Substitutions in a minibinder against an alphaproteobacterial DUF3253 protein

A lone tryptophan sits on a helix of the target, a DUF3253 domain-containing protein from Alphaproteobacteria, in a site that also takes in several arginines, a serine and a proline-bearing loop. All structures and binding outcomes described here were predicted by computation, and none was measured.

Target sequence: MTRSDERVRAILMDLAQARGRGASFCPSEAARRMGPDWRAHMEEVRRVADLCVAEGRLVMSQKGRPVDPATVRGPVRLSLR

Starting minibinder, 93 residues: GPYEDLVDIIFIILREAAPEEYKELIDKIKESLKKEVKKLNHKEKYEKVKEIMKEVLDILKELAKFAKDPKDFLGTVFSYFDDIEYELEDIYN

Co-folded model of the target and the binder:
Amino acid sequence: MTRSDERVRAILMDLAQARGRGASFCPSEAARRMGPDWRAHMEEVRRVADLCVAEGRLVMSQKGRPVDPATVRGPVRLSLR
Amino acid sequence: GPYEDLVDIIFIILREAAPEEYKELIDKIKESLKKEVKKLNHKEKYEKVKEIMKEVLDILKELAKFAKDPKDFLGTVFSYFDDIEYELEDIYN
């Protein structure tokens, strides 16, 4: 995990902890905290989110159900594990 | 298909925000729109999904007036739609 990855991870974990268990947030919320051009940050946010899920720190969900980051398509939500 | 999947996802937040008595109608409208999108070509699917997003967002803005915290509700809606738009552009391009 690079220094940039560490910053993104901190943002994701701060958002997850602020929401608390049982609540979720969108990856774009993390991207917006990285700068005004949030779209430019979305790939980086998603890659680091995948790492956080693999580490057991976050749950990725879609349509209210946990999903596998490796196979899911379309928009997802993130929450504290 | 991927465009129809986005229609499903768009309608999740509308369905959650709507009064219980409207949820069956919302499901019927969603399925009708998915059938319409399925018949369209790639460019038309993109444009139709954008149209659906705008119409649903307008409805959610009206529903926000009845939320306990309208500002928080709209913030959630805008974030949700940002992610959908990002994925729509990814599918199209």

The binder met the target with two helices. From helix 1, Leu6, Asp8, Ile9 and Ile12 lay against the target loops carrying Gln62, Lys63 and Pro75. Helix 4 ran past target Cys26, Ser28, Glu29, Arg32, Trp38 and Arg39. Each design below was made from the current lead, initially the starting sequence, and compared with it.

The first design carried E85Q, replacing a helix 4 glutamate that formed a salt bridge with target Arg39. Relative to the current lead, the predicted interaction was far weaker, and no reliable bound arrangement emerged. Glutamine has nearly the same shape but no charge, which suggests that the charge mattered.

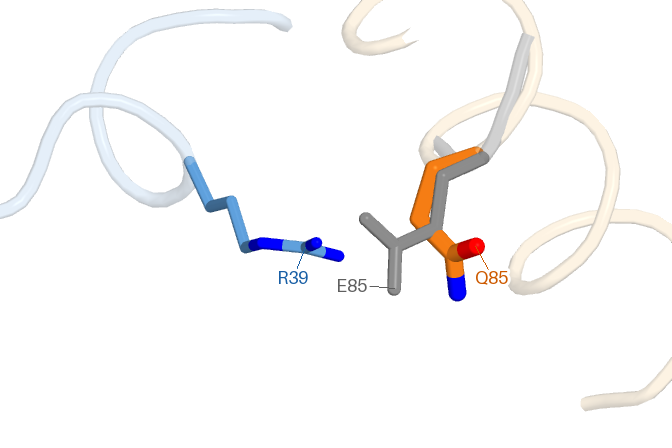
E85Q beside target Arg39, with the old side chain in gray, the new one in orange and the target in blue. In every panel, a dashed line is a polar contact in that particular model; the text counts only contacts that most of the models share.

S79H changed a helix 4 serine that touched target Glu29 and made a backbone hydrogen bond to target Ser28. Once histidine was in the sequence, computed affinity was much lower. The binder could not be placed with confidence, perhaps because the ring needed more room than this close approach allowed.

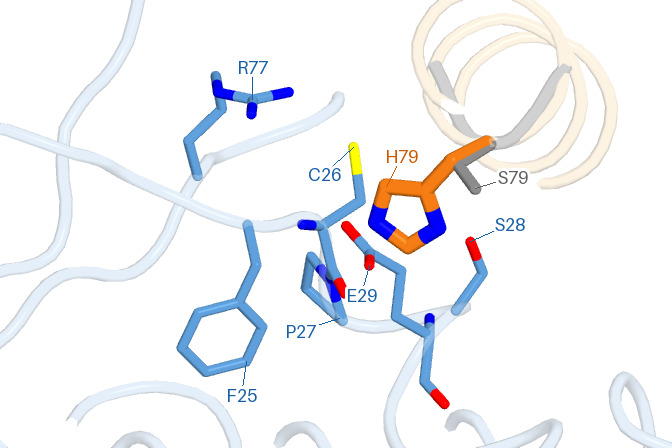
S79H laid onto the earlier design's pose, with target Cys26, Ser28, Glu29 and Arg77.

D83N altered a helix 4 aspartate that rested against target Cys26 and Ser28 and hydrogen bonded to both the side chain and backbone of that serine. The variant was expected to bind far more weakly than the current lead, and its placement was uncertain. Asparagine loses the charge and turns one acceptor oxygen into a donor group, which probably suited those bonds poorly.

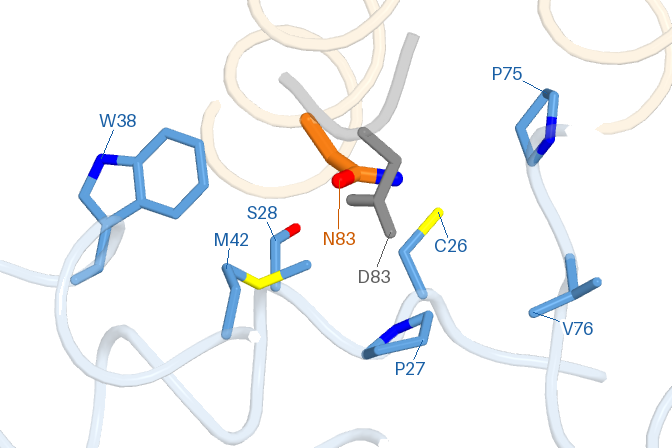
D83N among target Cys26, Pro27, Ser28, Trp38 and Pro75.

T76D replaced a helix 4 threonine that had no consistent contact with the target. Predicted binding went up sharply, and this design became the current lead. Asp76 formed a salt bridge with target Arg77, while binder Tyr86 gained contact with target Arg39. The new charge pair apparently outweighed any repulsion from nearby target Glu29.

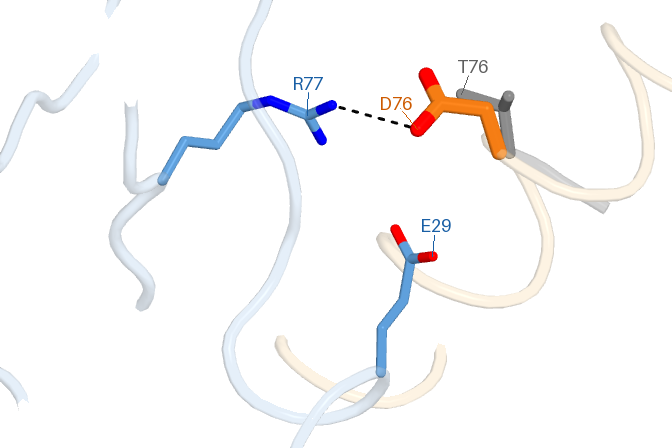
T76D with target Glu29 and Arg77.

S79N was made on that lead, where Ser79 touched target Cys26 and Glu29 and retained its backbone bond to Ser28. The modelled binder was much looser. Asn79 kept the backbone bond and added a hydrogen bond to target Glu29, but binder Asp83 no longer packed against Ser28. The larger side chain may have disturbed its neighbour's fit.

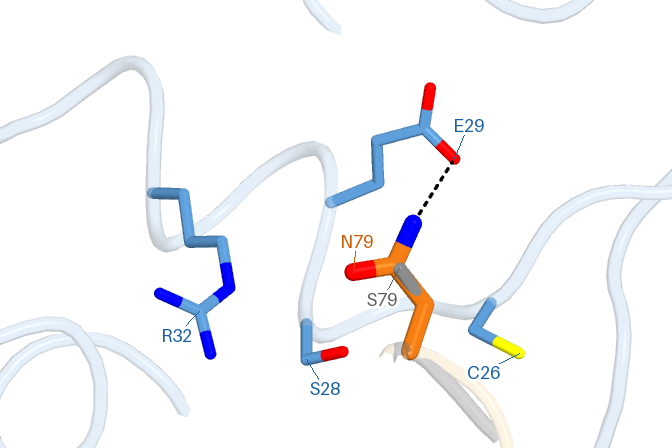
S79N with target Cys26, Ser28, Glu29 and Arg32.

The next design paired S79N with Y80Q, changing the same serine and the adjacent tyrosine, which lay against target Cys26 and Arg77. Together they weakened the predicted interaction relative to the current lead. Gln80 kept the tyrosine's partners, but Asn79 lacked the bond to target Ser28, and binder Asp83 lost its packing there and its bond to that residue's backbone. The drop was smaller than with S79N alone, so Y80Q seemed to soften it.

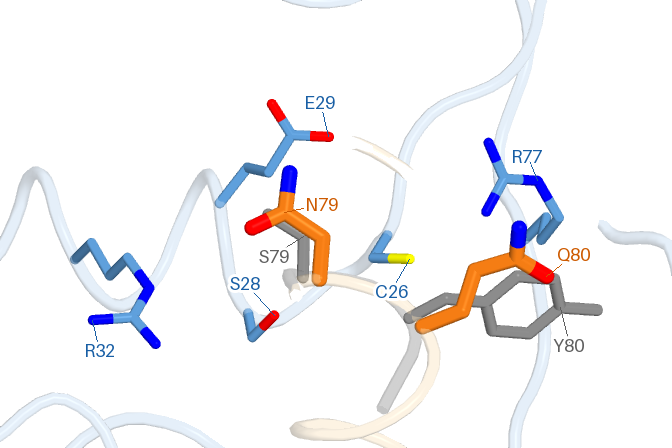
S79N and Y80Q with target Cys26, Ser28, Glu29, Arg32 and Arg77.

S79D came with D82N, altering the serine beside target Ser28 and a helix 4 aspartate that paired with target Arg32 and leaned on Trp38. With both in place, computed affinity was far lower. The binder shifted: Asp79 took over the salt bridge to Arg32, and Asn82 only grazed target Arg39. Binder Leu6, Asp8 and Asp83 lost their respective links to target Pro75, Lys63 and the Ser28 backbone. Moving the charge by one helical turn may have pulled the interface out of register, though neither substitution was tested alone.

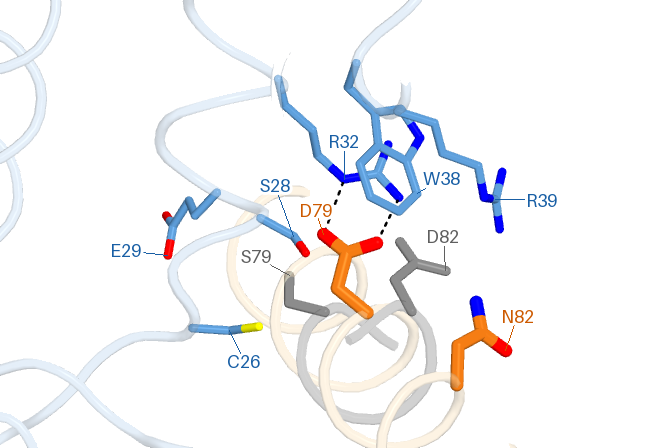
S79D and D82N with target Ser28, Arg32, Trp38 and Arg39.

G75R replaced a helix 4 glycine that made no lasting target contact. The variant was expected to bind more strongly and became the current lead, with T76D retained. Arg75 formed a salt bridge with target Glu29, despite lying near target Arg19, and binder Asp76 was no longer close to Glu29. Better charge matching probably compensated for lost packing of binder Ile9 on target Lys63 and binder Ser79 on target Cys26. Replacing glycine may also have steadied the helix.

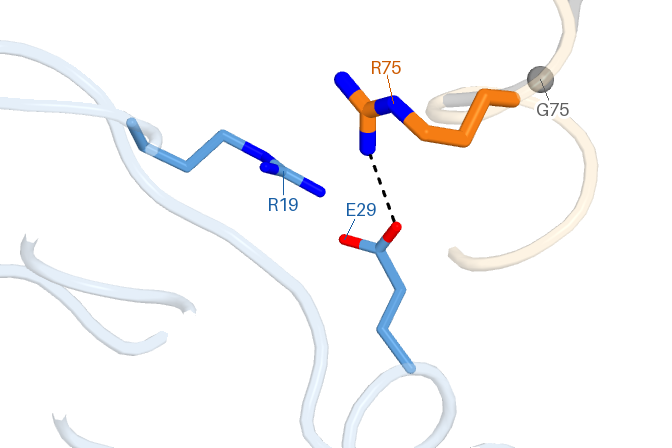
G75R with target Arg19 and Glu29.

D76L put leucine in place of the aspartate paired with target Arg77. Predicted binding fell steeply. Leu76 merely brushed target Arg19, Ser24 and Arg77, and binder Asp83 lost contact with target Cys26. A new salt bridge from binder Asp72 to target Arg19 did not make up the difference. Since both threonine and leucine fared worse than aspartate, this position seemed to call for negative charge.

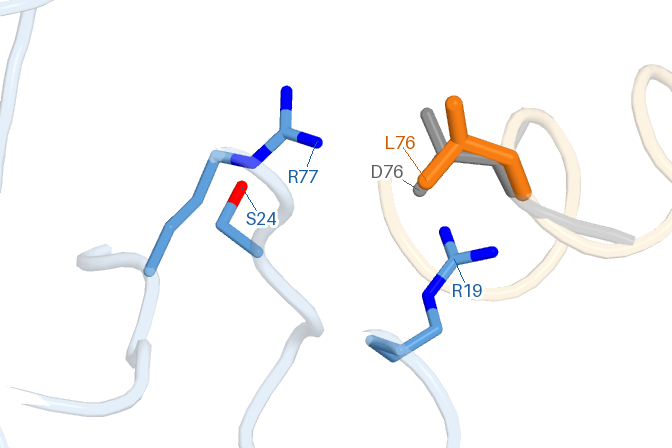
D76L with target Arg19, Ser24 and Arg77.

D83Q and E85Y together replaced the aspartate bonded to target Ser28 and the glutamate paired with target Arg39. In the model, this binder was far looser than the current lead. Gln83 left Ser28 for target Pro27, Pro75 and a hydrogen bond to the Val76 backbone, while Tyr85 lay against Arg39 without a salt bridge. Either loss could have been responsible.

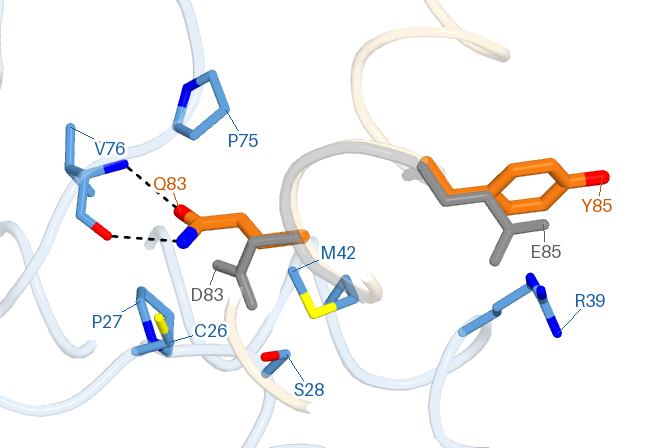
D83Q and E85Y with target Pro27, Ser28, Arg39, Pro75 and Val76.

Y86D changed the helix 4 tyrosine that nestled against target Trp38, Arg39 and Met42. Compared with the current lead, it made the predicted interaction much weaker, leaving no dependable model of the complex. A short, charged side chain presumably could not cover the tryptophan and methionine as an aromatic ring did.

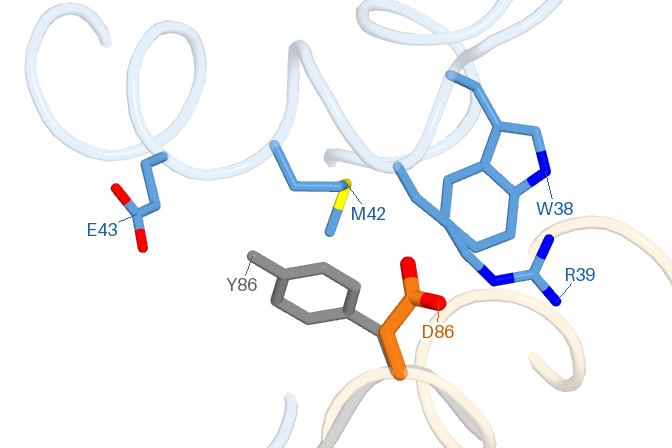
Y86D laid onto the earlier design's pose, with target Trp38, Arg39, Met42 and Glu43.

On helix 1, I9R replaced an isoleucine resting on target Pro75. Once arginine was present, expected affinity was far lower, and the binder's position was unresolved. A long, charged side chain was probably a poor match for the nonpolar proline ring, especially with target Lys63 nearby.

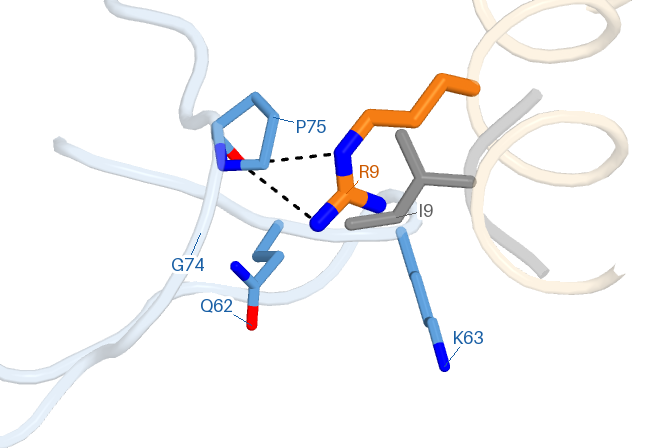
I9R with target Gln62, Lys63, Gly74 and Pro75.

D83T returned to the aspartate that touched target Cys26 and bonded to Ser28. This variant was predicted to bind much more weakly than the current lead. Thr83 contacted target Trp38 and Pro75 instead, and binder Ser79 lost touch with target Glu29. Binder Asp5 and Asp8 gained contacts with target Lys63, but these apparently could not replace the Ser28 hydrogen bonds.

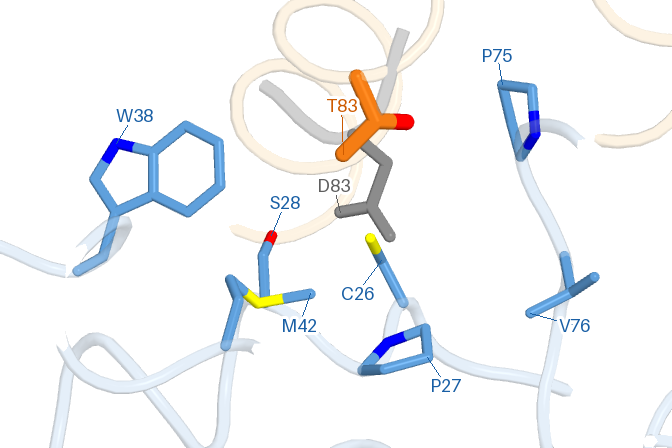
D83T with target Cys26, Ser28, Trp38 and Pro75.

S79N was then tested with Arg75 present, replacing a serine that bonded to target Ser28 and touched Glu29. Computed binding dropped heavily. Asn79 kept both interactions and added contact with target Cys26 and a hydrogen bond to Glu29. The contacts did not explain the loss, although it agreed with the other enlargements at this position.

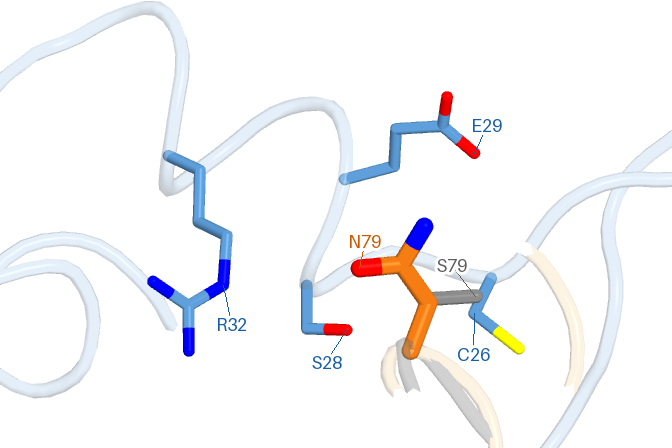
S79N beside target Cys26, Ser28, Glu29 and Arg32.

R75K exchanged the arginine paired with target Glu29, and close to Arg19, for lysine. The modelled binder was about level with the current lead, which kept its arginine. Lys75 preserved the salt bridge and lay near target Arg33, while binder Asp76 gained a bridge to target Arg19. Either positive side chain seemed adequate.

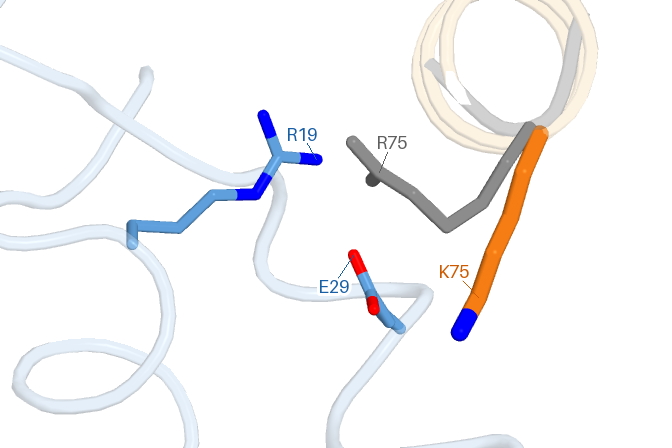
R75K with target Arg19 and Glu29.

R75E reversed the charge of the same partner of target Glu29. Against the current lead, the predicted interaction was far weaker. Glu75 found no stable contact, and binder Ser79 lost its packing on Glu29, although helix 1 gained contacts with target Lys63. Alongside the lysine result, this pointed to positive charge as the useful feature.

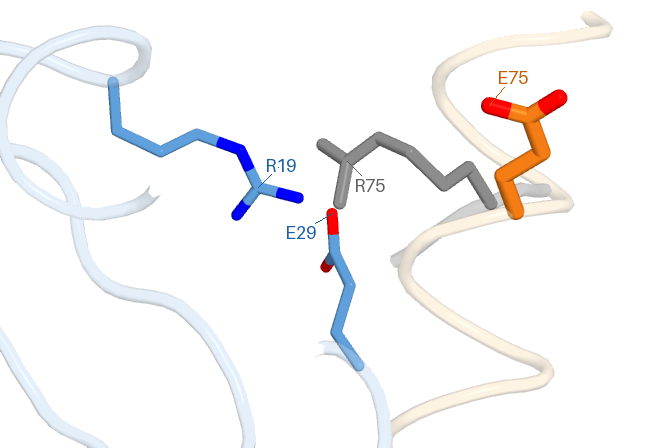
R75E with target Arg19 and Glu29.

D83A trimmed the aspartate at target Cys26 and Ser28 to a methyl group. With alanine in the sequence, computed affinity was much lower. Ala83 made only glancing contact with target Cys26, Ser28, Met42 and Pro75, and both hydrogen bonds were gone. Like the other replacements here, it suggested a need for aspartate's particular reach and carboxylate.

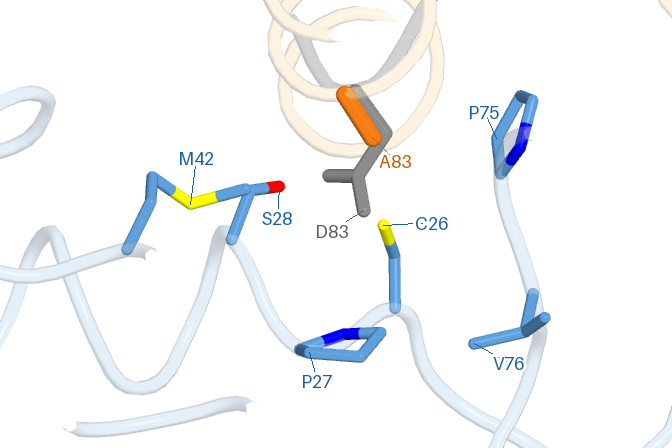
D83A with target Cys26, Ser28, Met42 and Pro75.

Y80Q and D90K changed the tyrosine against target Cys26 and Arg77 and a helix 4 aspartate with no regular target partner. The variant was expected to bind more strongly and became the current lead. Gln80 kept both contacts, and Lys90 made no persistent ones. Binder Ile9 regained target Lys63 and binder Ser79 regained target Cys26, while binder Asp76 again lay near target Glu29. These contacts offered no clear explanation, and neither substitution was tested alone on this lead.

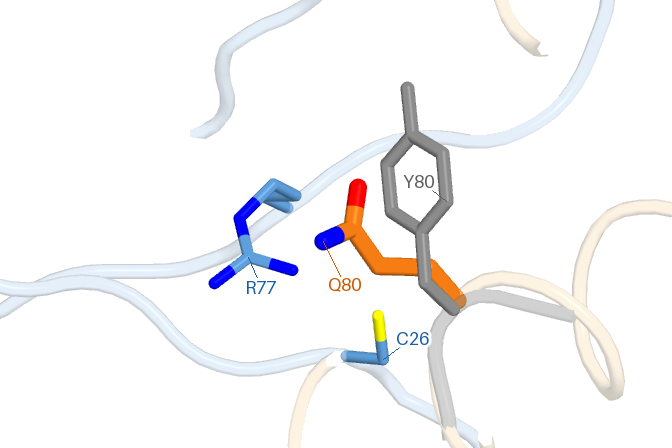
Y80Q with target Cys26 and Arg77.

That design was the best overall, carrying G75R, T76D, Y80Q and D90K. It had a confidently modelled interface and was predicted to bind far better than the start.

Final sequence: GPYEDLVDIIFIILREAAPEEYKELIDKIKESLKKEVKKLNHKEKYEKVKEIMKEVLDILKELAKFAKDPKDFLRDVFSQFDDIEYELEKIYN

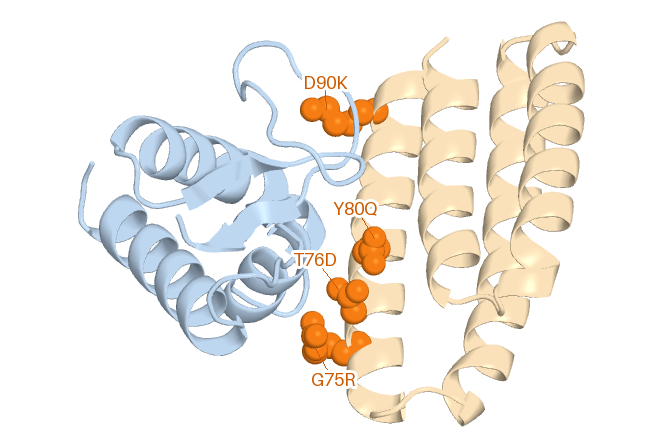
The whole final complex, with the target in pale blue, the binder in pale orange and side chains that differ from the start as orange spheres.

The predictions favored a binder whose helix 4 matched the target's charges: arginine or lysine at 75 for target Glu29, aspartate at 76 for target Arg77, and glutamate at 85 for target Arg39. Binder Asp82 paired with target Arg32, though it was never changed alone. Around target Ser28, they favored a small serine at binder position 79 and specifically aspartate at 83. Nonpolar contact came from binder Tyr86 on target Trp38 and Met42 and from binder Ile9 on target Pro75, and binder Gln80 and Lys90 were favored as a pair. The predictions argued against enlarging position 79, replacing Asp83, removing or reversing the paired charges, and putting charged side chains at 9 or 86. Extra contacts elsewhere did not rescue designs that gave up these features.